Client: The target is a group 1 truncated hemoglobin from Colwelliaceae, or possibly one domain of it.

Target sequence: MFSLKHAEWLVLLSLSVVSCSTQQSLQQNNLYKALGEREGLTTLVDQFIVEIVKDKEIFPYFAKSSVSHFREGFINHMCAISQGPCEYKGDSMIDIHTGMHITEGDFNRVVELLIRAMEHTGISYPVQNRLLARLAPMREEVIKR

Starting minibinder: QTLKFIKRELEKIYEQAENAKFNDELEEKFESQIEKLNKFIRENDDDDDDDDDDDDDEIKSRRVQFILELDSLLDQAAQQ

Modelled complex:
């Protein structure tokens, strides 16, 4: 006797859930969402690794690490600094880079690789600049170590 | 240096896969990617020495892309 009303109610609930997800993905104020959330960050980081492997100057630093460990750590780091729903629990940038003797030149080169990855994955210039601004303070934590 | 790196990462992937719990779909995808990577290494290994720095950027890119896909499949298996 009320089965039609229950069916209508269930259909409306399903549509509401889909609408909420779509509505959140259209909001571009949050940098994490502008980067495409975890899926977009994974795509970006995977392309960044491709760029690193092709760069003979930077690859030796990367080759010391596990791909799996670097990939997970960098995704989580990008997620945290972009105000995503994640917590970076890895070592500090100072601790990671202590003893690596990364030069200013090497740091600038790595930033160029990240920019190429962002270009390749279709991230717009305004969004790229927002991410780079969040990364800029880490320069002093990375170089001279 | 790049090919040695890829082979080392592939060994780590084999070790992780021994302990992974794959469903049928993930297992098929994983085995397919392994076969493709091994075939790609064989077809693009013109030399048996360590001088892989002369490899085409496209070859380097494809090798690491296989590793990244395999890592993604292991992550999916761990989330089940």
């Amino acid at each position: 006797m009320f089965s039609l009303k229950h069916a209508e109610w269930l259909v409306l609930l399903s549509l509401s859930v889909v609408s909420c997800s779509t509505q959140q993905s259209l909001q571009q104020n949050n940098l994490y969402k502008a980067l495409g959330e975890r899926e977009g960050l994974t795509t970006l980081v995977d392309q960044f690794i491709v760029e690193i492997v092709k760069d003979k100057e930077i690859f030796p630093y990367f080759a010391k690490s596990s791909v799996s460990h670097f990939r997970e750590g960098f995704i989580n780091h990008m997620c945290a600094i972009s105000q995503g729903p994640c917590e970076y629990k890895g070592d500090s940038m100072i601790d990671i880079h202590t003893g690596m003797h990364i030069t200013e030149g090497d740091f600038n080169r790595v930033v160029e690789l990240l920019i190429r990855a962002m270009e390749h994955t279709g991230i717009s210039y305004p969004v790229q600049n927002r991410l780079l601004a969040r990364l800029a303070p880490m320069r002093e934590e990375v170089i001279k170590r | 240096q790049t090919l040695k790196f890829i082979k080392r990462e592939l060994e780590k992937i084999y070790e992780q896969a021994e302990n992974a719990k794959f469903n049928d779909e993930l297992e098929e995808k994983f085995e397919s990617q392994i076969e493709k990577l091994n075939k790609f290494i064989r077809e693009n290994d013109d030399d048996d020495d360590d001088d892989d720095d002369d490899d085409d950027d496209e070859i380097k890119s494809r090798r690491v892309q296989f590793i990244l896909e395999l890592d993604s499949l292991l992550d999916q298996a761990a989330q089940q």

What is the site like?

Consultant: The target offers hydrophobic I49, V50, V53, F59, F62 and V67 among charged D46, K54, K56 and R71, with a loop at K64 to S66. In the binder's first helix, F5 lies against F59, F62, A63 and V67, while R8 and E9 hydrogen-bond to target backbone. Its fourth helix contributes V64, I67 and L68, plus salt bridges from D71 and D75 to target R71. All structures and outcomes here are computed, not measured.

Client: What should I expect from the binder mutation Q65L?

Consultant: Probably much weaker engagement. In the fourth helix, Q65 only grazes target V50. Leucine rests against it, but binder I67 loses target V67, so the added hydrophobic contact may come at the cost of fit nearby.

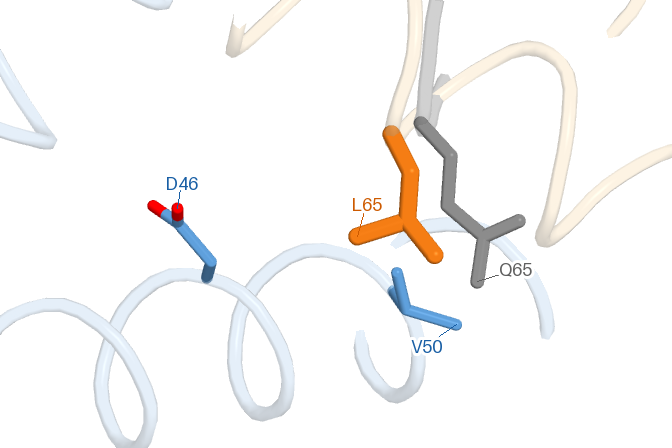
Q65L near target D46 and V50, with the old side chain gray, the new one orange and target residues blue. Throughout, dashed lines are the polar contacts of just the one model drawn; some don't hold up in repeat predictions, and the text doesn't count them.

Client: Can you tell me whether D57E damages the interface?

Consultant: Yes, binding likely suffers badly. Both acids lie against target K54, but binder I67 again loses target V67. The longer side chain may shift the fourth helix.

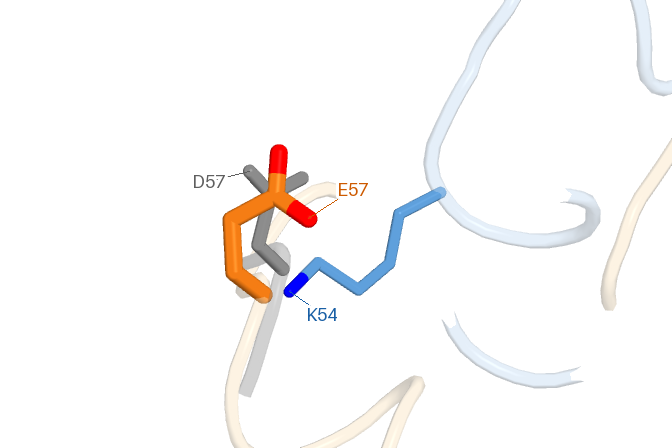
D57E beside target K54.

Client: Does Q1M leave binding better or worse?

Consultant: Better, as predicted. At the binder's tip, glutamine hardly reaches target F59, whereas methionine settles against it. A flexible, nonpolar side chain plausibly suits that aromatic ring. This becomes the best design so far.

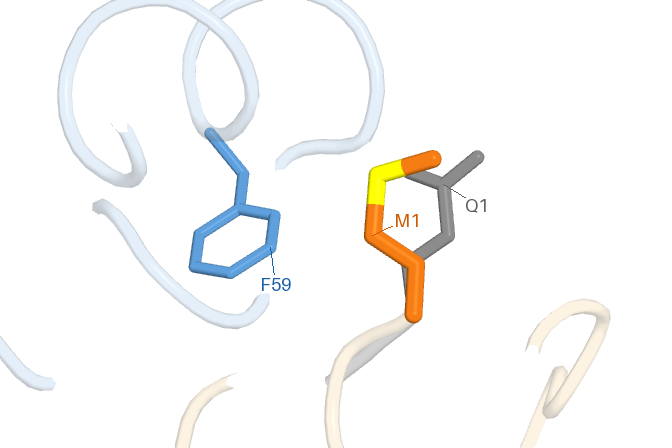
Q1M beside target F59.

Client: Does K12E compromise binding relative to that design?

Consultant: Yes, severely in the prediction. Either residue just brushes target S66. Although binder D71 gains contact with target R71, binder F5 loses F59 and F62, and R8 loses its hydrogen bond to A63. The charge reversal seems to unseat the first helix.

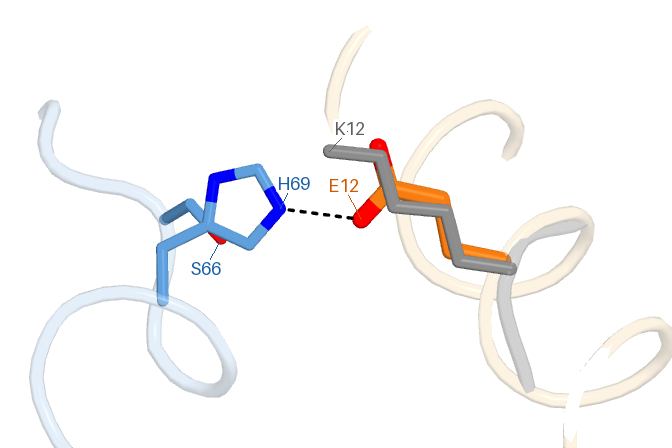
K12E near target S66 and H69, with the old binder laid onto the new pose.

Client: What is the expected outcome of D54E/Q65L/L68I?

Consultant: Probably greatly diminished binding. Binder position 54, in the third helix, loses its salt bridge to target K56. L65 meets V50, and I68 adds R71 to leucine's partners, D46 and I49. The lost bridge and Q65L, already unfavorable alone, are both suspects.

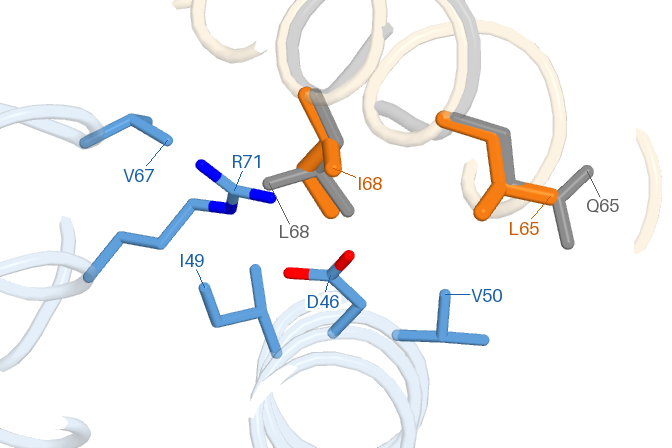
L68I and Q65L with target D46, I49, V50, V67 and R71.

Client: True or false: D71K/S72P changes binding very little.

Consultant: False; predicted binding deteriorates sharply. Binder D71 hydrogen-bonds to target S68 and pairs with R71, which S72 skims. The variant has no reliable placement. Lysine could repel R71, and proline could disrupt the helix.

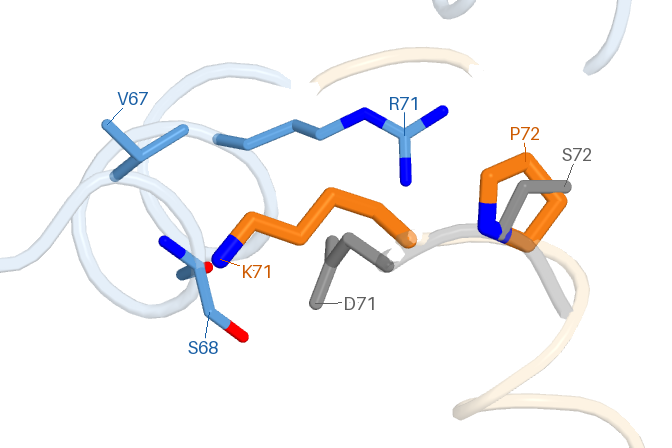
D71K/S72P laid onto the earlier pose, with target V67, S68 and R71.

Client: Predict how S72I/D75S affects engagement.

Consultant: Probably far weaker engagement, with no trustworthy bound structure. Serine cannot replace binder D75's salt bridge to target R71, and isoleucine adds nonpolar bulk near that charge. Either could be responsible.

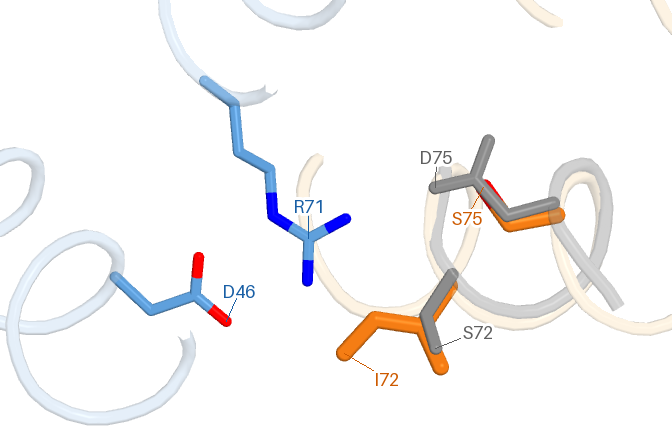
S72I/D75S laid onto the earlier pose, with target D46 and R71.

Client: Would K12R/L68Y harm the interface?

Consultant: Yes, binding likely suffers greatly, and the binder's position becomes uncertain. K12R keeps the charge near target S66. Tyrosine may be too large for L68's place against target D46 and I49, though neither mutation is isolated.

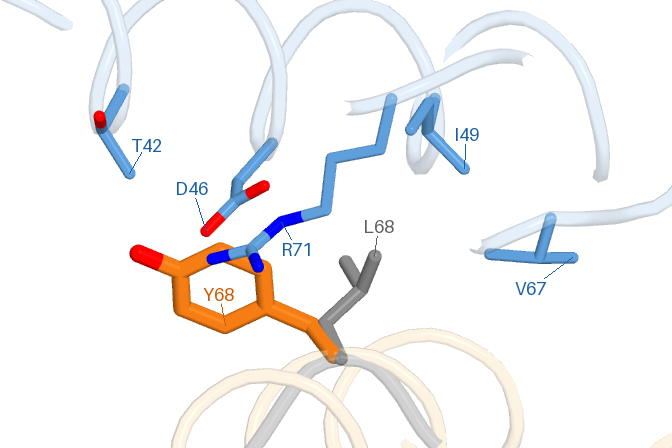
L68Y laid onto the earlier pose, with target T42, D46, I49, V67 and R71.

Client: Tell me whether E9S/Q65A binds better or worse than the best design so far.

Consultant: Much worse, by prediction, without a dependable pose. Binder E9 lies against target V67 and hydrogen-bonds to its backbone, which serine may be too short to reach. Alanine also shortens the side chain near V50.

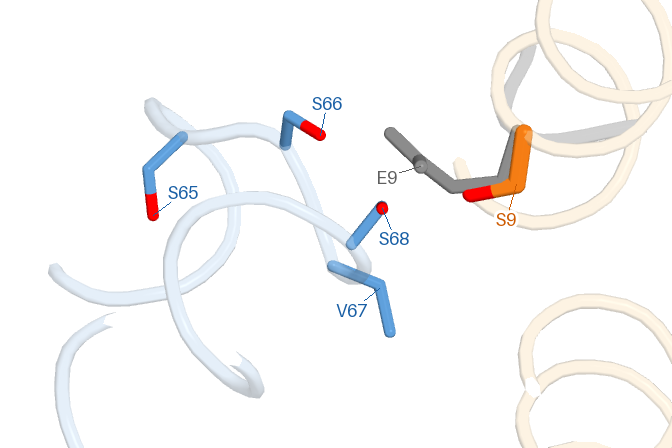
E9S laid onto the earlier pose, with target S65, S66, V67 and S68.

Client: Does R8E/D54N/L68K compromise binding?

Consultant: Yes, heavily in the model, which cannot place it with confidence. The variant replaces the arginine bonded to target A63 and S65, neutralizes K56's partner, and puts a charge beside hydrophobic I49. Their effects cannot be separated.

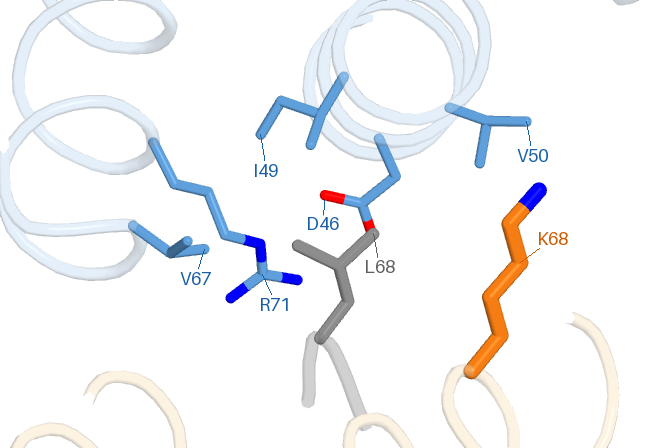
L68K laid onto the earlier pose, with target D46, I49, V50, V67 and R71.

Client: What outcome do you expect for D57E/D71M?

Consultant: Probably much poorer binding, with no settled pose. D57E, beside target K54, is already unfavorable alone, and methionine cannot reproduce binder D71's polar bonds to target S68 and R71.

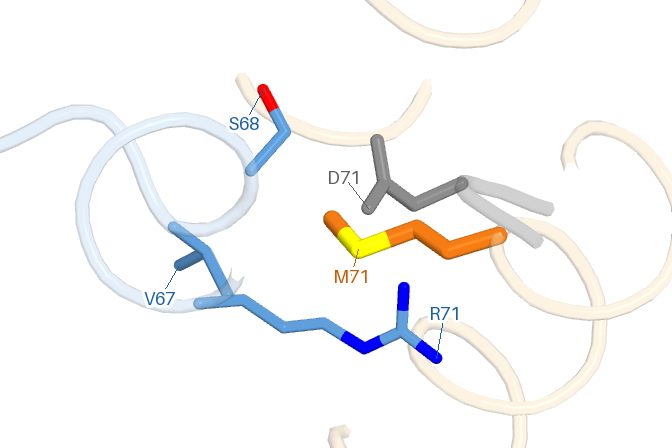
D71M with target V67, S68 and R71.

Client: True or false: R8M makes little difference.

Consultant: False; modelled binding falls steeply, and the placement is unreliable. Methionine cannot make arginine's hydrogen bonds to the backbone of target A63 and S65. In this sequence, apparently nothing compensates.

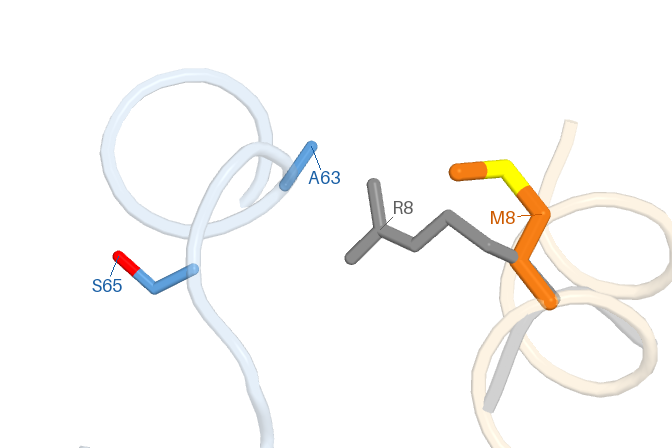
R8M near target A63 and S65.

Client: What do you predict for E9Q/K60L/D71F?

Consultant: Probably far weaker engagement, with no clear docking position. Glutamine could still bond to target V67, and binder K60 only skirts V53, K54 and K56. Phenylalanine removes a salt bridge to R71, a plausible but unproven cause.

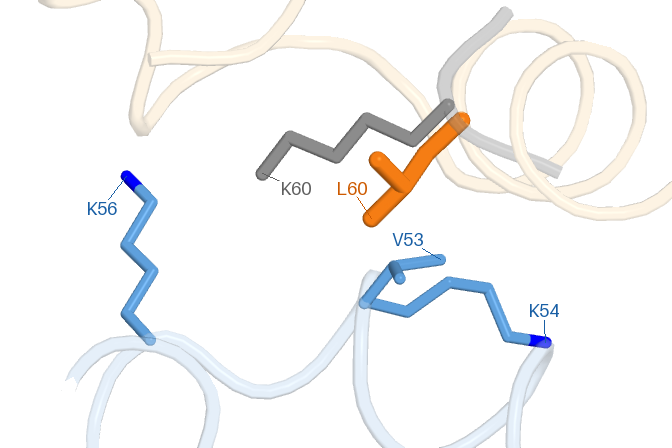
K60L laid onto the earlier pose, with target V53, K54 and K56.

Client: Can you say whether M1A/E9Y/L68T damages the interface?

Consultant: Yes, binding likely suffers badly, and the pose is in doubt. Alanine gives up methionine's reach toward target F59, tyrosine may crowd V67, and threonine offers I49 less nonpolar surface. Any could contribute.

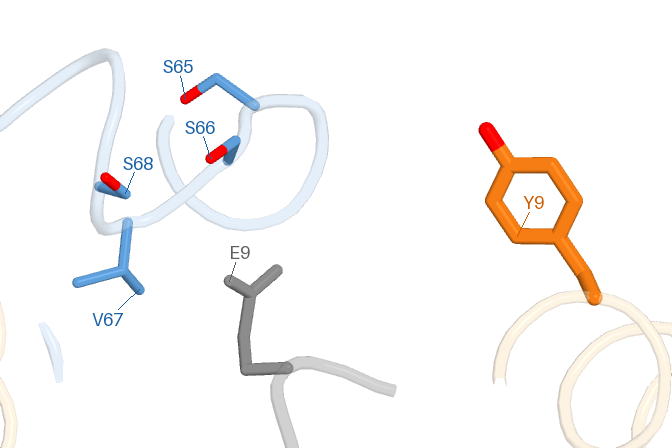
E9Y laid onto the earlier pose, with target S65, S66, V67 and S68.

Client: Is binding better or worse with E27R/L68I?

Consultant: Better, according to the prediction. Binder position 27, in the second helix, has no lasting target contact either way. Isoleucine keeps target D46 and I49 and adds R71, so its branched shape may fit better. Yet it also appears in the unfavorable D54E/Q65L/L68I, and E27R could act indirectly. Both mutations join Q1M in the best design so far.

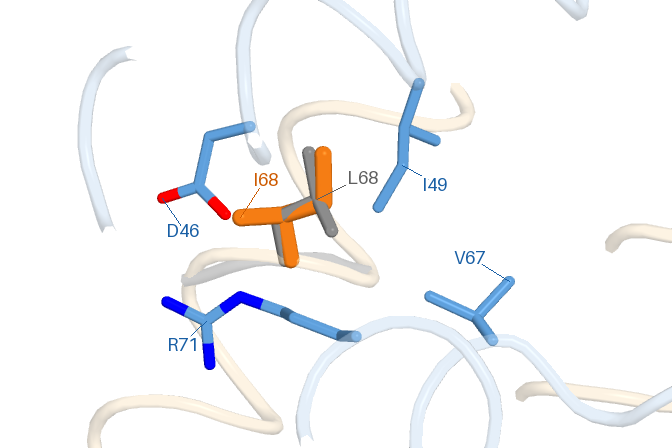
L68I with target D46, I49, V67 and R71.

Client: Does R8M/E9N/S61A compromise binding relative to that design?

Consultant: No, it's a predicted improvement, and all three carry forward. M8 trades arginine's hydrogen bonds for contact with target K64. N9 loses glutamate's contact with S66 but keeps V67 and bonds to the backbone of both S65 and V67. A61 rests on K54, which serine only brushed along with V50 and V53. Since R8M alone fares badly, asparagine may compensate by taking over the bond to S65, though no variant isolates that.

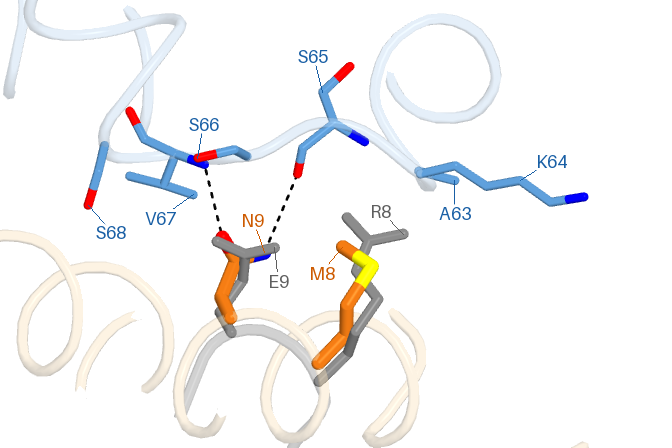
E9N and R8M with target A63, K64, S65, S66, V67 and S68.

Client: Which design is best overall?

Consultant: The one carrying Q1M/R8M/E9N/E27R/S61A/L68I. It is predicted to bind far better than the start, with a confidently modelled interface.

Final sequence: MTLKFIKMNLEKIYEQAENAKFNDELREKFESQIEKLNKFIRENDDDDDDDDDDDDDEIKARRVQFIIELDSLLDQAAQQ

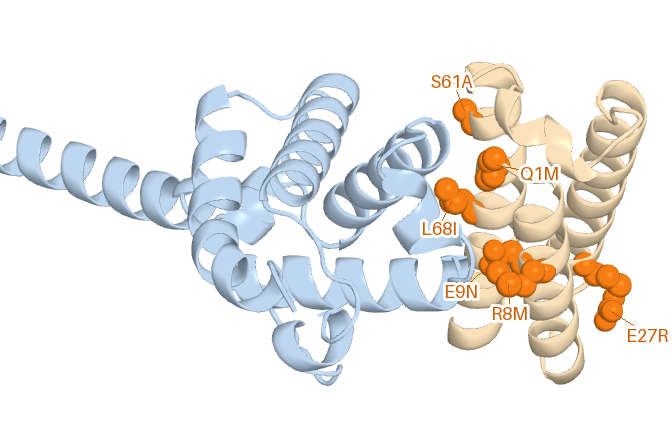
The final complex, with the target pale blue, the binder pale orange and side chains that differ from the start as orange spheres.

Client: What does this target want from a binder?

Consultant: The predictions favor nonpolar side chains over its hydrophobic surface: binder M1 and F5 at target F59, V64 across I49, V50 and V53, I67 at target V67, and I68 at I49. They favor hydrogen bonds to the backbone around S65 and V67, supplied here by N9, with M8 and small A61 against target lysines. Acids suit the positive charges: binder D54 for K56, and D71 and D75 for R71.

They disfavor Q65L, D57E, K12E and R8M on its own. Variants that replace those salt-bridging aspartates, introduce proline at 72, or put aromatic, charged or polar residues at 68 also fare poorly, though always alongside other mutations.